# Mutating a minibinder against lysozyme

The target is lysozyme from *Sutterella wadsworthensis*.

Target sequence: MKNFGEYSAESAMDFIEAWEGCRLQAYKCPAGVWTIGVGHTGPDVHEGDEITYAQSRELLRKDIEAVVKALAPFVNVHVTEGQYVALVSLAFNVGASYVVHNCPRLMRALNAGDVEQAAHQFLDITKAGGKELPGLVRRRKSEAKLFLGED

Starting binder sequence: MKKFKLIQAGGYYAVFKDENGKTVELTEDKKDEITEELKEGFIFALENTEVLPIPQKNKKFFLDFLRSL

This is the structural model for those sequences.
């Protein structure tokens, strides 16, 4: 176990990509935002853009680093690699600000070392657009298992 | 059957292009919108993927899902 910010982004890349998918040609997400790679958005993404898989991996690494930078000030305990990956995956999916500000029971349990309660709180974060999605239920369960060190 | 090209398969959604280049998404929660023609087209595209690293477990998940319909 070590400080949250001391883990490499590489540790989380495969797990996140498997859930998020990867598109090498720019597309508009349902919200109308130009997107490429593994959910990457920003002023660098334009219609007609195409990237290589290596470029997609680099964008993902940088996006994970940004998520970690946003979360690290609020994670006051040492974590396992599995806990790191689960937290980063959740925050990548729903936003680091959302996890910090809208998941207070998760953050409190995490910082109290209550591993089982923190893992259980993942299971409540299953909605998009006000509707529970089966895919999010499966993702949250997979993240909770990883958080508990279960294989 | 509809003719699709698979372009992405994540853990909970798959994305295809139709013959006109239009994007079509497949998710579990929209199973009631899947006609037999769409189902056959999605299965064919999933079985005949030749582009991009797509995790085999994700491909299997959507094949099993479609075949259960």
């Amino acid at each position: 176990m070590k400080n949250f910010g001391e883990y490499s982004a590489e540790s989380a890349m495969d797990f996140i990509e498997a859930w998020e998918g990867c598109r090498l040609q720019a597309y508009k997400c349902p919200a109308g935002v130009w997107t490429i790679g593994v959910g990457h958005t920003g002023p660098d993404v334009h219609e007609g853009d195409e990237i290589t898989y290596a470029q997609s991996r680099e964008l993902l690494r940088k996006d994970i680093e940004a998520v970690v930078k946003a979360l690290a000030p609020f994670v006051n305990v040492h974590v396992t690699e599995g806990q790191y990956v689960a937290l980063v995956s959740l925050a990548f999916n729903v936003g680091a600000s959302y996890v910090v500000h809208n998941c207070p029971r998760l953050m409190r349990a995490l910082n109290a070392g209550d591993v089982e309660q923190a893992a259980h709180q993942f299971l409540d974060i299953t909605k998009a657009g006000g509707k529970e999605l089966p895919g999010l239920v499966r993702r949250r369960k997979s993240e909770a298992k990883l958080f508990l060190g279960e294989d | 059957m509809k003719k699709f090209k698979l372009i992405q398969a994540g853990g909970y959604y798959a994305v295809f292009k139709d013959e006109n280049g239009k994007t079509v998404e497949l998710t579990e929660d929209k199973k009631d919108e899947i006609t037999e023609e769409l189902k056959e087209g999605f299965i064919f595209a999933l079985e005949n993927t030749e582009v991009l690293p797509i995790p085999q477990k994700n491909k299997k998940f959507f094949l099993d899902f479609l075949r259960s319909l």

All structures and binding outcomes here are computational predictions, and none has been measured.

## 1. A9L

Binder A9, in the first strand, makes no lasting target contact. What does a larger leucine do?

Prediction: The modelled interaction gets stronger, and this mutant becomes the working design. L9 only grazes target G21, but binder Q8 gains a hydrogen bond to target E20's backbone, and binder P53 meets target E17. The benefit may be indirect.

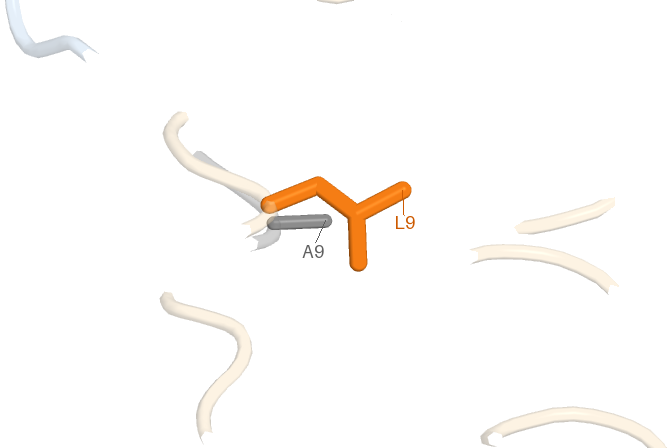
A9L, with the old side chain gray and the new orange; target residues, blue in other close-ups, are too distant to draw. In every panel, a dashed line is a polar contact in that particular model; the description keeps to bonds found in a majority of the models.

## 2. D29Q/F61E

Binder loop residue D29 forms a salt bridge with target K131, while F61, in the second helix, lies against target R138. What follows from changing both?

Prediction: Binding is far less likely, by the model, so the working design stays. No reliable pose emerges. Losing the charge pair, the aromatic packing or both could be responsible.

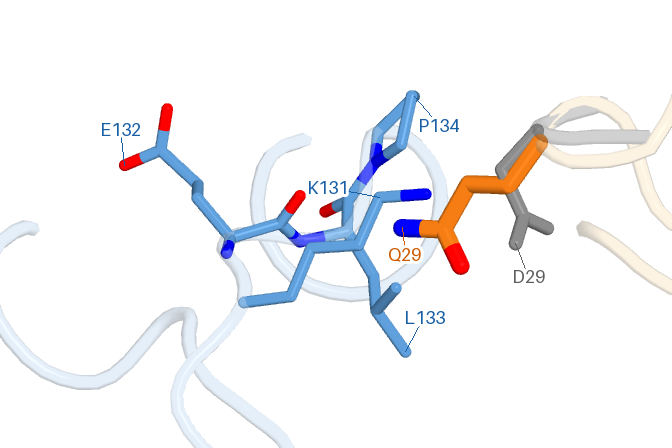
D29Q, overlaid on the earlier design's pose, beside target K131, E132, L133 and P134.

## 3. L52V

Binder loop residue L52 brushes target C22 and Y53. How does the shorter valine fare?

Prediction: The modelled interaction gets much weaker, and leucine stays. The mutant cannot be placed with confidence. Side-chain reach may matter, though such light contacts hardly explain so large a loss.

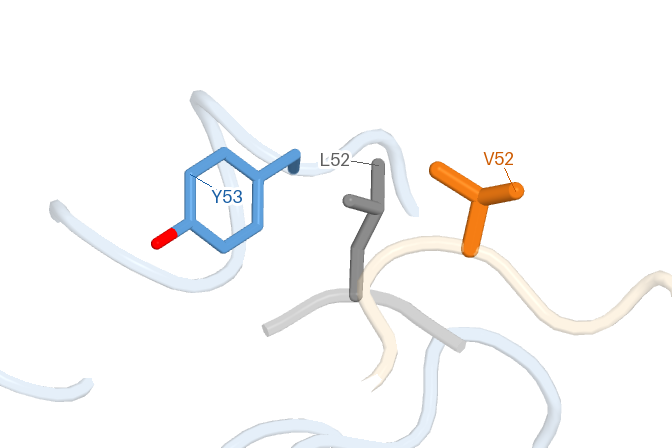
L52V beside target Y53.

## 4. P55Y

In the binder's second helix, P55 rests on target A18. What happens with tyrosine?

Prediction: This mutant is far more likely to bind, by the model, and becomes the working design. Y55 lies against target E17 and A18 and hydrogen-bonds to E17, probably supplying both surface coverage and a polar anchor. Elsewhere, binder I7 packs against target R23, and binder Q8 and Y12 hydrogen-bond to target R23 and R139, respectively. Binder P53 leaves E17.

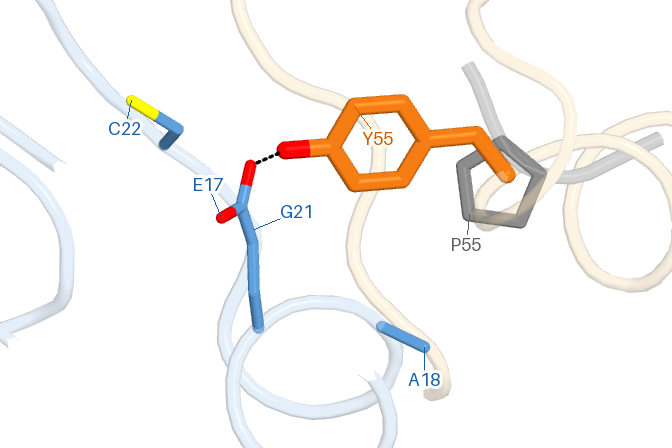
P55Y with target E17, A18, G21 and C22.

## 5. I7L

I7, in the binder's first strand, leans on target R23. Does moving its branch point matter?

Prediction: The modelled interaction is about the same, and I7 stays. Leucine makes the same contact. Binder Q8 loses its hydrogen bond to R23, suggesting that this bond is dispensable.

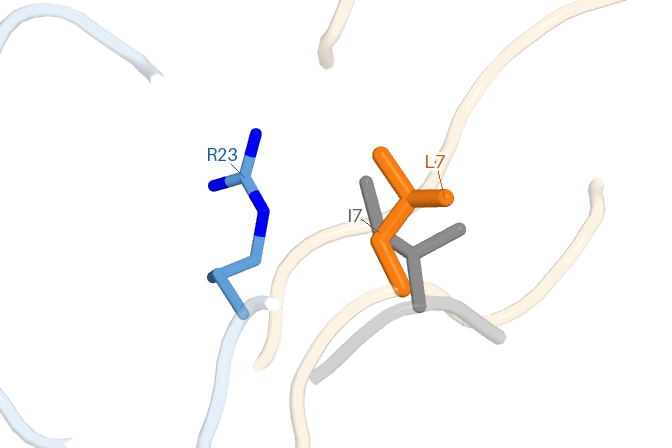
I7L beside target R23.

## 6. Q8M/L9F

Binder Q8, in the first strand, hydrogen-bonds to target R23 and the E20 backbone and packs against G21 and R23. Its neighbor L9 skims target A18 and G21. What do methionine and phenylalanine bring?

Prediction: The modelled interaction becomes much weaker, and neither is kept. M8 contacts target G21, C22 and R23 without hydrogen bonds, while F9 grazes G21. Binder I7 loses target R23, and binder Y12 loses target L136. Lost polar bonding and disturbed packing may both contribute, but the mutations' shares are unknown.

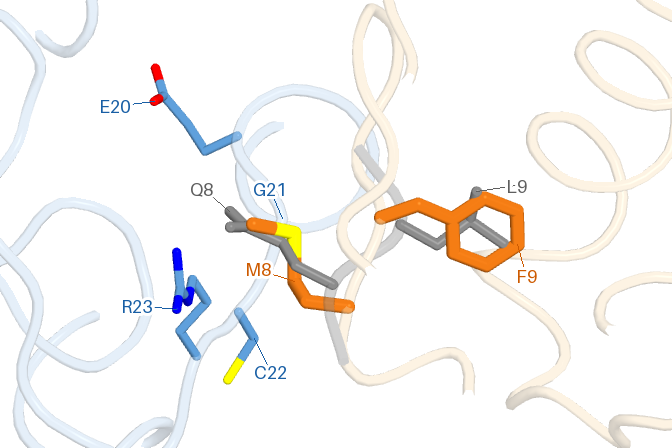
Q8M/L9F with target E20, G21, C22 and R23.

## 7. I7V/N58F

Binder I7 contacts target R23, and N58, in the second helix, hydrogen-bonds to target A18's backbone. What if the first shrinks and the second becomes aromatic?

Prediction: The mutant is less likely to bind, by the model, and is set aside. V7 still meets R23, while F58 trades the hydrogen bond for packing against target A18 and W19, possibly a poor exchange. Binder Q8 also loses its R23 bond, and binder Y12 its contact with target L136.

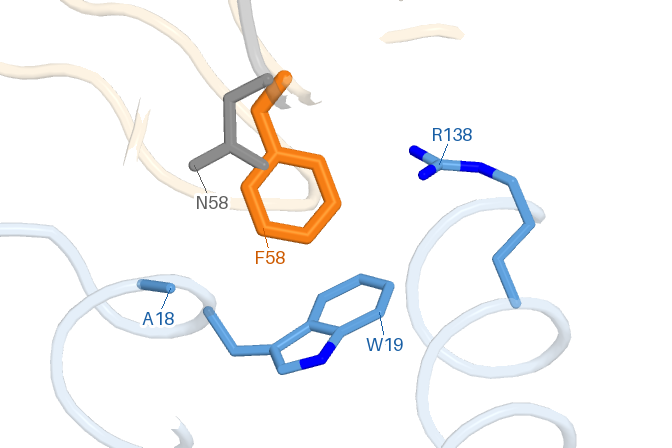
N58F with target A18, W19 and R138.

## 8. T23E

Binder T23, in the third strand, only just reaches target R23. What does a negative charge do here?

Prediction: Binding is about as likely as before, by the model, and the working design is unchanged. Binder E23 forms a salt bridge with target R23, but binder Q8 and Y12 lose their hydrogen bonds to target R23 and R139. These changes may cancel.

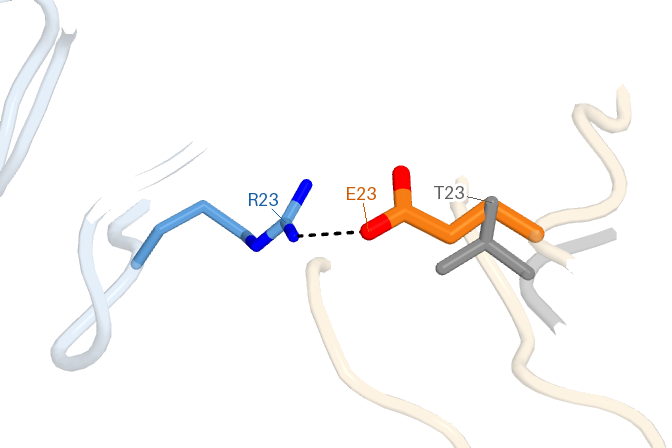
T23E beside target R23.

## 9. Q8F

Binder Q8 hydrogen-bonds to target E20 and R23. How does a nonpolar ring compare?

Prediction: The modelled interaction weakens, so Q8 stays. F8 covers target G21, C22 and R23 but cannot make those bonds, and binder I7 loses R23. These losses apparently outweigh a salt bridge gained between binder D29 and target K131.

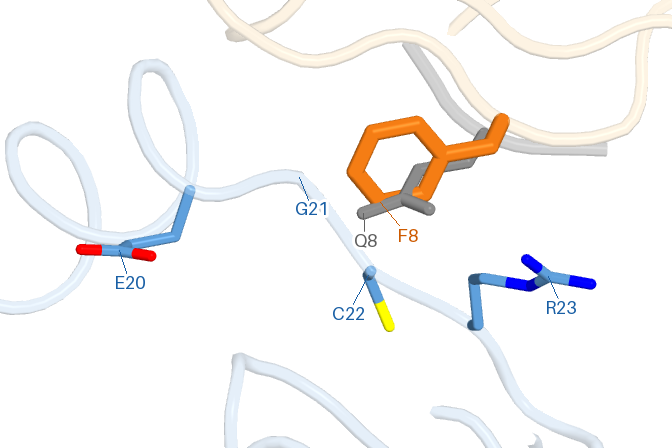
Q8F with target E20, G21, C22 and R23.

## 10. Q56E

Q56, in the binder's second helix, has no consistent target partner. Does making it acidic matter?

Prediction: The modelled interaction is essentially unchanged, and Q56 stays. E56 finds no partner either, which probably explains the indifference.

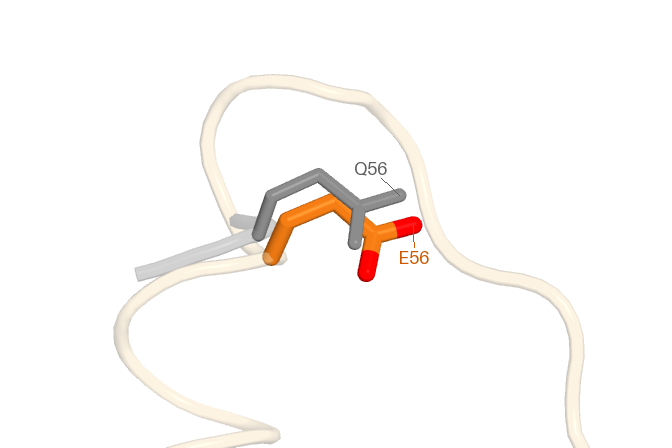
Q56E, with no target residue near enough to draw.

## 11. Q8Y

Binder Q8 combines packing and hydrogen bonding along target E20, G21 and R23. What happens with tyrosine, a ring bearing a hydroxyl?

Prediction: Binding becomes less likely, by the model, and glutamine remains. Y8 keeps the E20 backbone bond and covers target G21, C22 and R23, but makes no hydrogen bond to R23. Binder Y12 gains packing against target R139. As in the other position 8 mutants, binder I7 loses R23, suggesting that fit matters alongside hydrogen bonding.

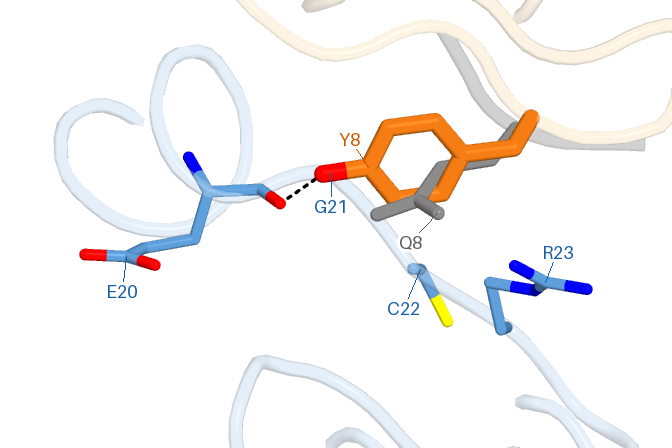
Q8Y with target E20, G21, C22 and R23.

## 12. V15L/N58M

Binder V15, in the second strand, grazes target R23, while N58 bonds to target A18's backbone. How do longer, nonpolar side chains fare?

Prediction: The modelled interaction gets weaker, and both are dropped. L15 packs against R23, and M58 against target A18 and W19. Binder I7 loses R23, and binder Q8 loses its R23 bond and its contact with target G21. Both position 58 mutants lack the A18 bond, a plausible cause, though neither mutation is tested alone.

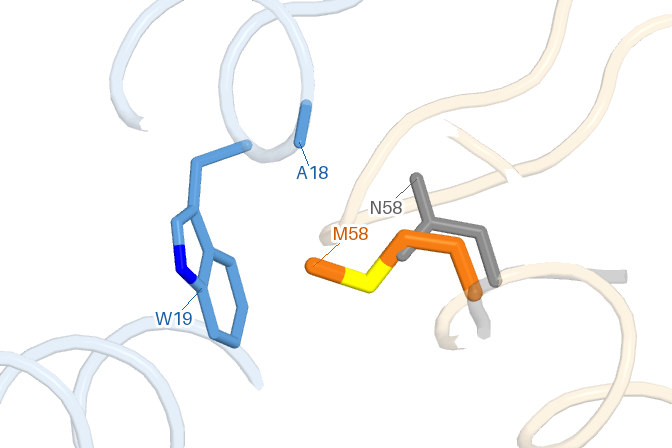
N58M with target A18 and W19.

## 13. Y55H

Binder Y55 covers target E17 and A18 and hydrogen-bonds to E17. What does a smaller polar ring do?

Prediction: This mutant is less likely to bind, by the model, so tyrosine stays. H55 retains the E17 interactions but loses A18, and binder Q8 loses its bond to target R23. Proline packs against A18 and histidine against E17, so tyrosine's advantage may lie in engaging both.

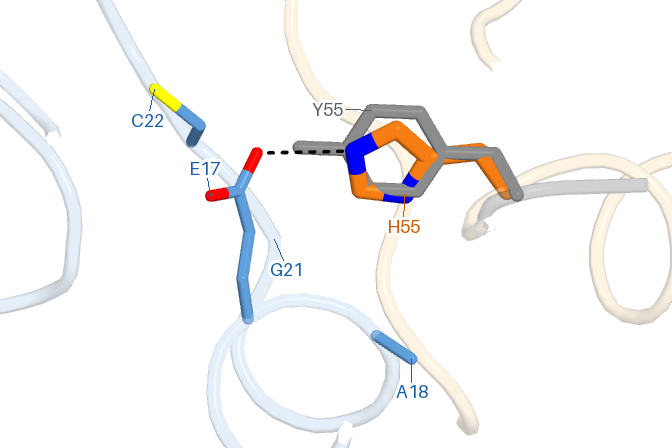
Y55H with target E17, A18, G21 and C22.

## 14. Y12D/T23E

Binder loop residue Y12 lies against target W19, G135 and L136 and hydrogen-bonds to R139. Binder T23 brushes target R23. What if both become acidic?

Prediction: The modelled interaction gets stronger, and both mutations enter the working design. D12 keeps only the W19 and G135 contacts. Binder E23 forms a salt bridge with target R23, which loses its hydrogen bond to binder Q8. T23E alone is neutral, pointing to Y12D or the combination. Aspartate may suit the positive charge of nearby target R138 and R139, but the contacts do not establish this.

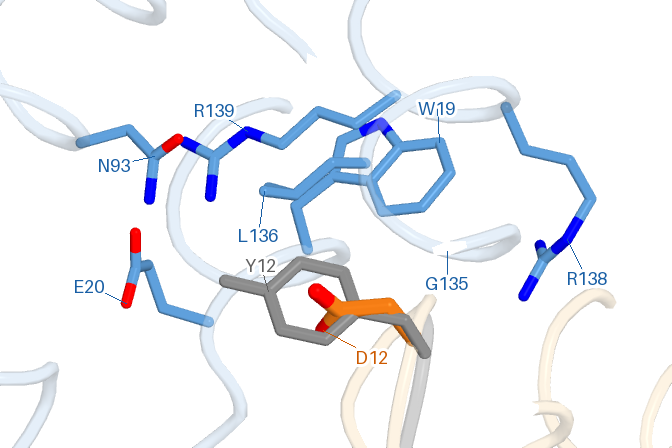
Y12D amid target residues including W19, G135, L136, R138 and R139.

## 15. G10A

Binder loop residue G10 lightly touches the target from A18 through G21. What does adding a methyl group do?

Prediction: The likelihood of binding holds roughly steady, by the model, and glycine stays. A10 makes the same light contacts. Binder D12 and D29 lose packing against target W19 and L133, respectively, and binder Y13 loses its bond to target E20's backbone. Why this costs so little is unclear.

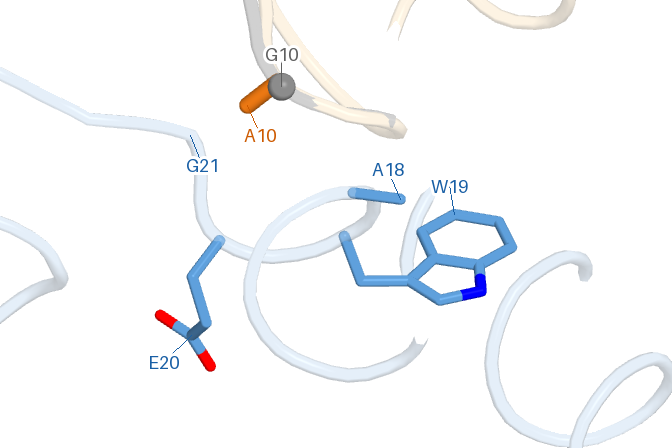
G10A with target A18, W19, E20 and G21.

## 16. E28R/F61R

Binder loop residue E28 rests on target P134 and forms a salt bridge with target R138, which binder F61 also contacts. What happens with arginine at both positions?

Prediction: The modelled interaction weakens, and the working design stands. R28 puts positive charge beside R138, and R61 has no stable contact. Binder D12 and D29 now pair with R138 but lose target W19 and L133, while binder G11 loses its backbone bond to R138. Repulsion and lost packing are both plausible causes.

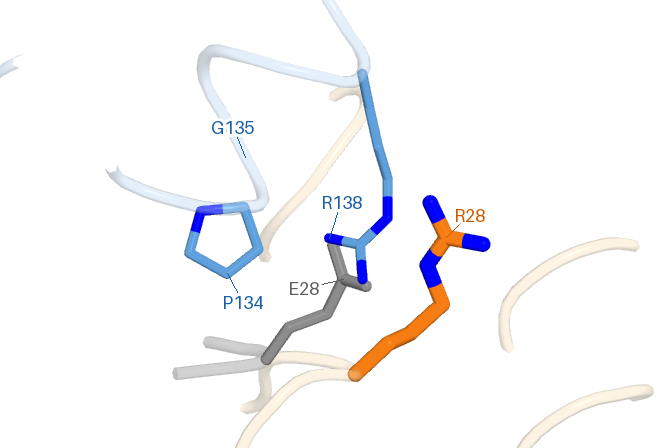
E28R with target P134, G135 and R138.

## 17. L52I

Binder L52 now sits against target Y53. How does its isomer compare?

Prediction: The modelled interaction is about equal, and leucine stays. I52 also reaches Y53. Since isoleucine branches like valine, the earlier loss probably reflects valine's smaller size.

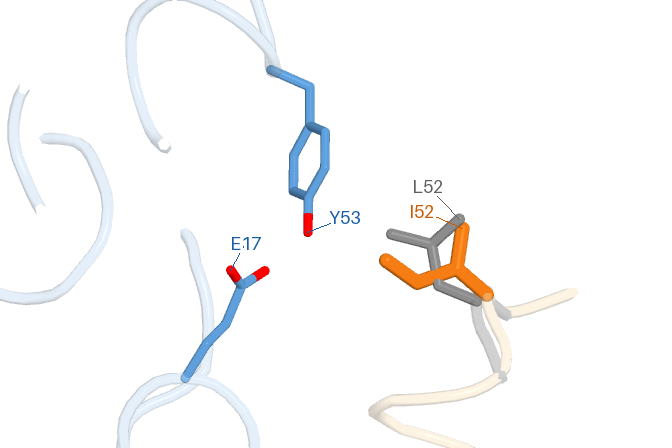
L52I with target E17 and Y53.

## What this target wants

The best design overall is mutant 14, carrying A9L/Y12D/T23E/P55Y. By the model, it is far more likely to bind than the start, and its interface is confidently predicted.

Final sequence: MKKFKLIQLGGDYAVFKDENGKEVELTEDKKDEITEELKEGFIFALENTEVLPIYQKNKKFFLDFLRSL

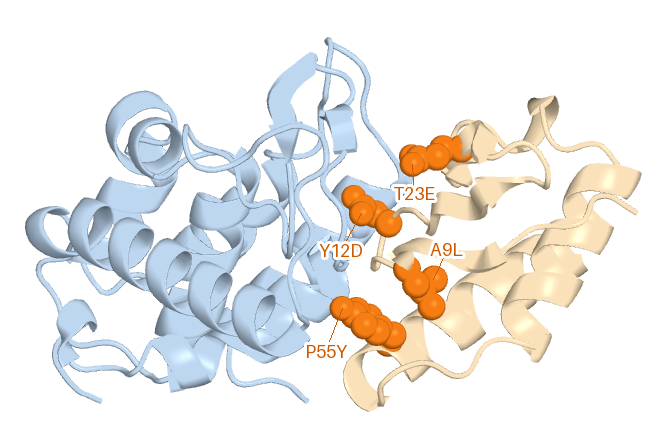
The final complex, with the target pale blue, the binder pale orange and side chains that differ from the start as orange spheres.

The predictions favor a binder that grips the target from E17 to R23. This calls for tyrosine at binder position 55, spanning target E17 and A18, and amide side chains at 8 and probably 58 that bond to the target backbone. Binder G11 adds backbone bonds to target A18, W19 and R138, and binder Y13 bonds to target E20's backbone. Leucine is preferred to alanine at binder position 9, while either leucine or isoleucine serves at 7 and 52.

Near target R23, K131 and R138, the predictions favor acidic binder residues: D12 and E23 as a pair, and apparently E28 and D29, with binder F61 packed against R138. They disfavor shortening binder position 52, putting histidine at 55 or an aromatic ring at 8, and the double mutants that make 8 or 58 nonpolar or that replace F61 together with the acid at 28 or 29.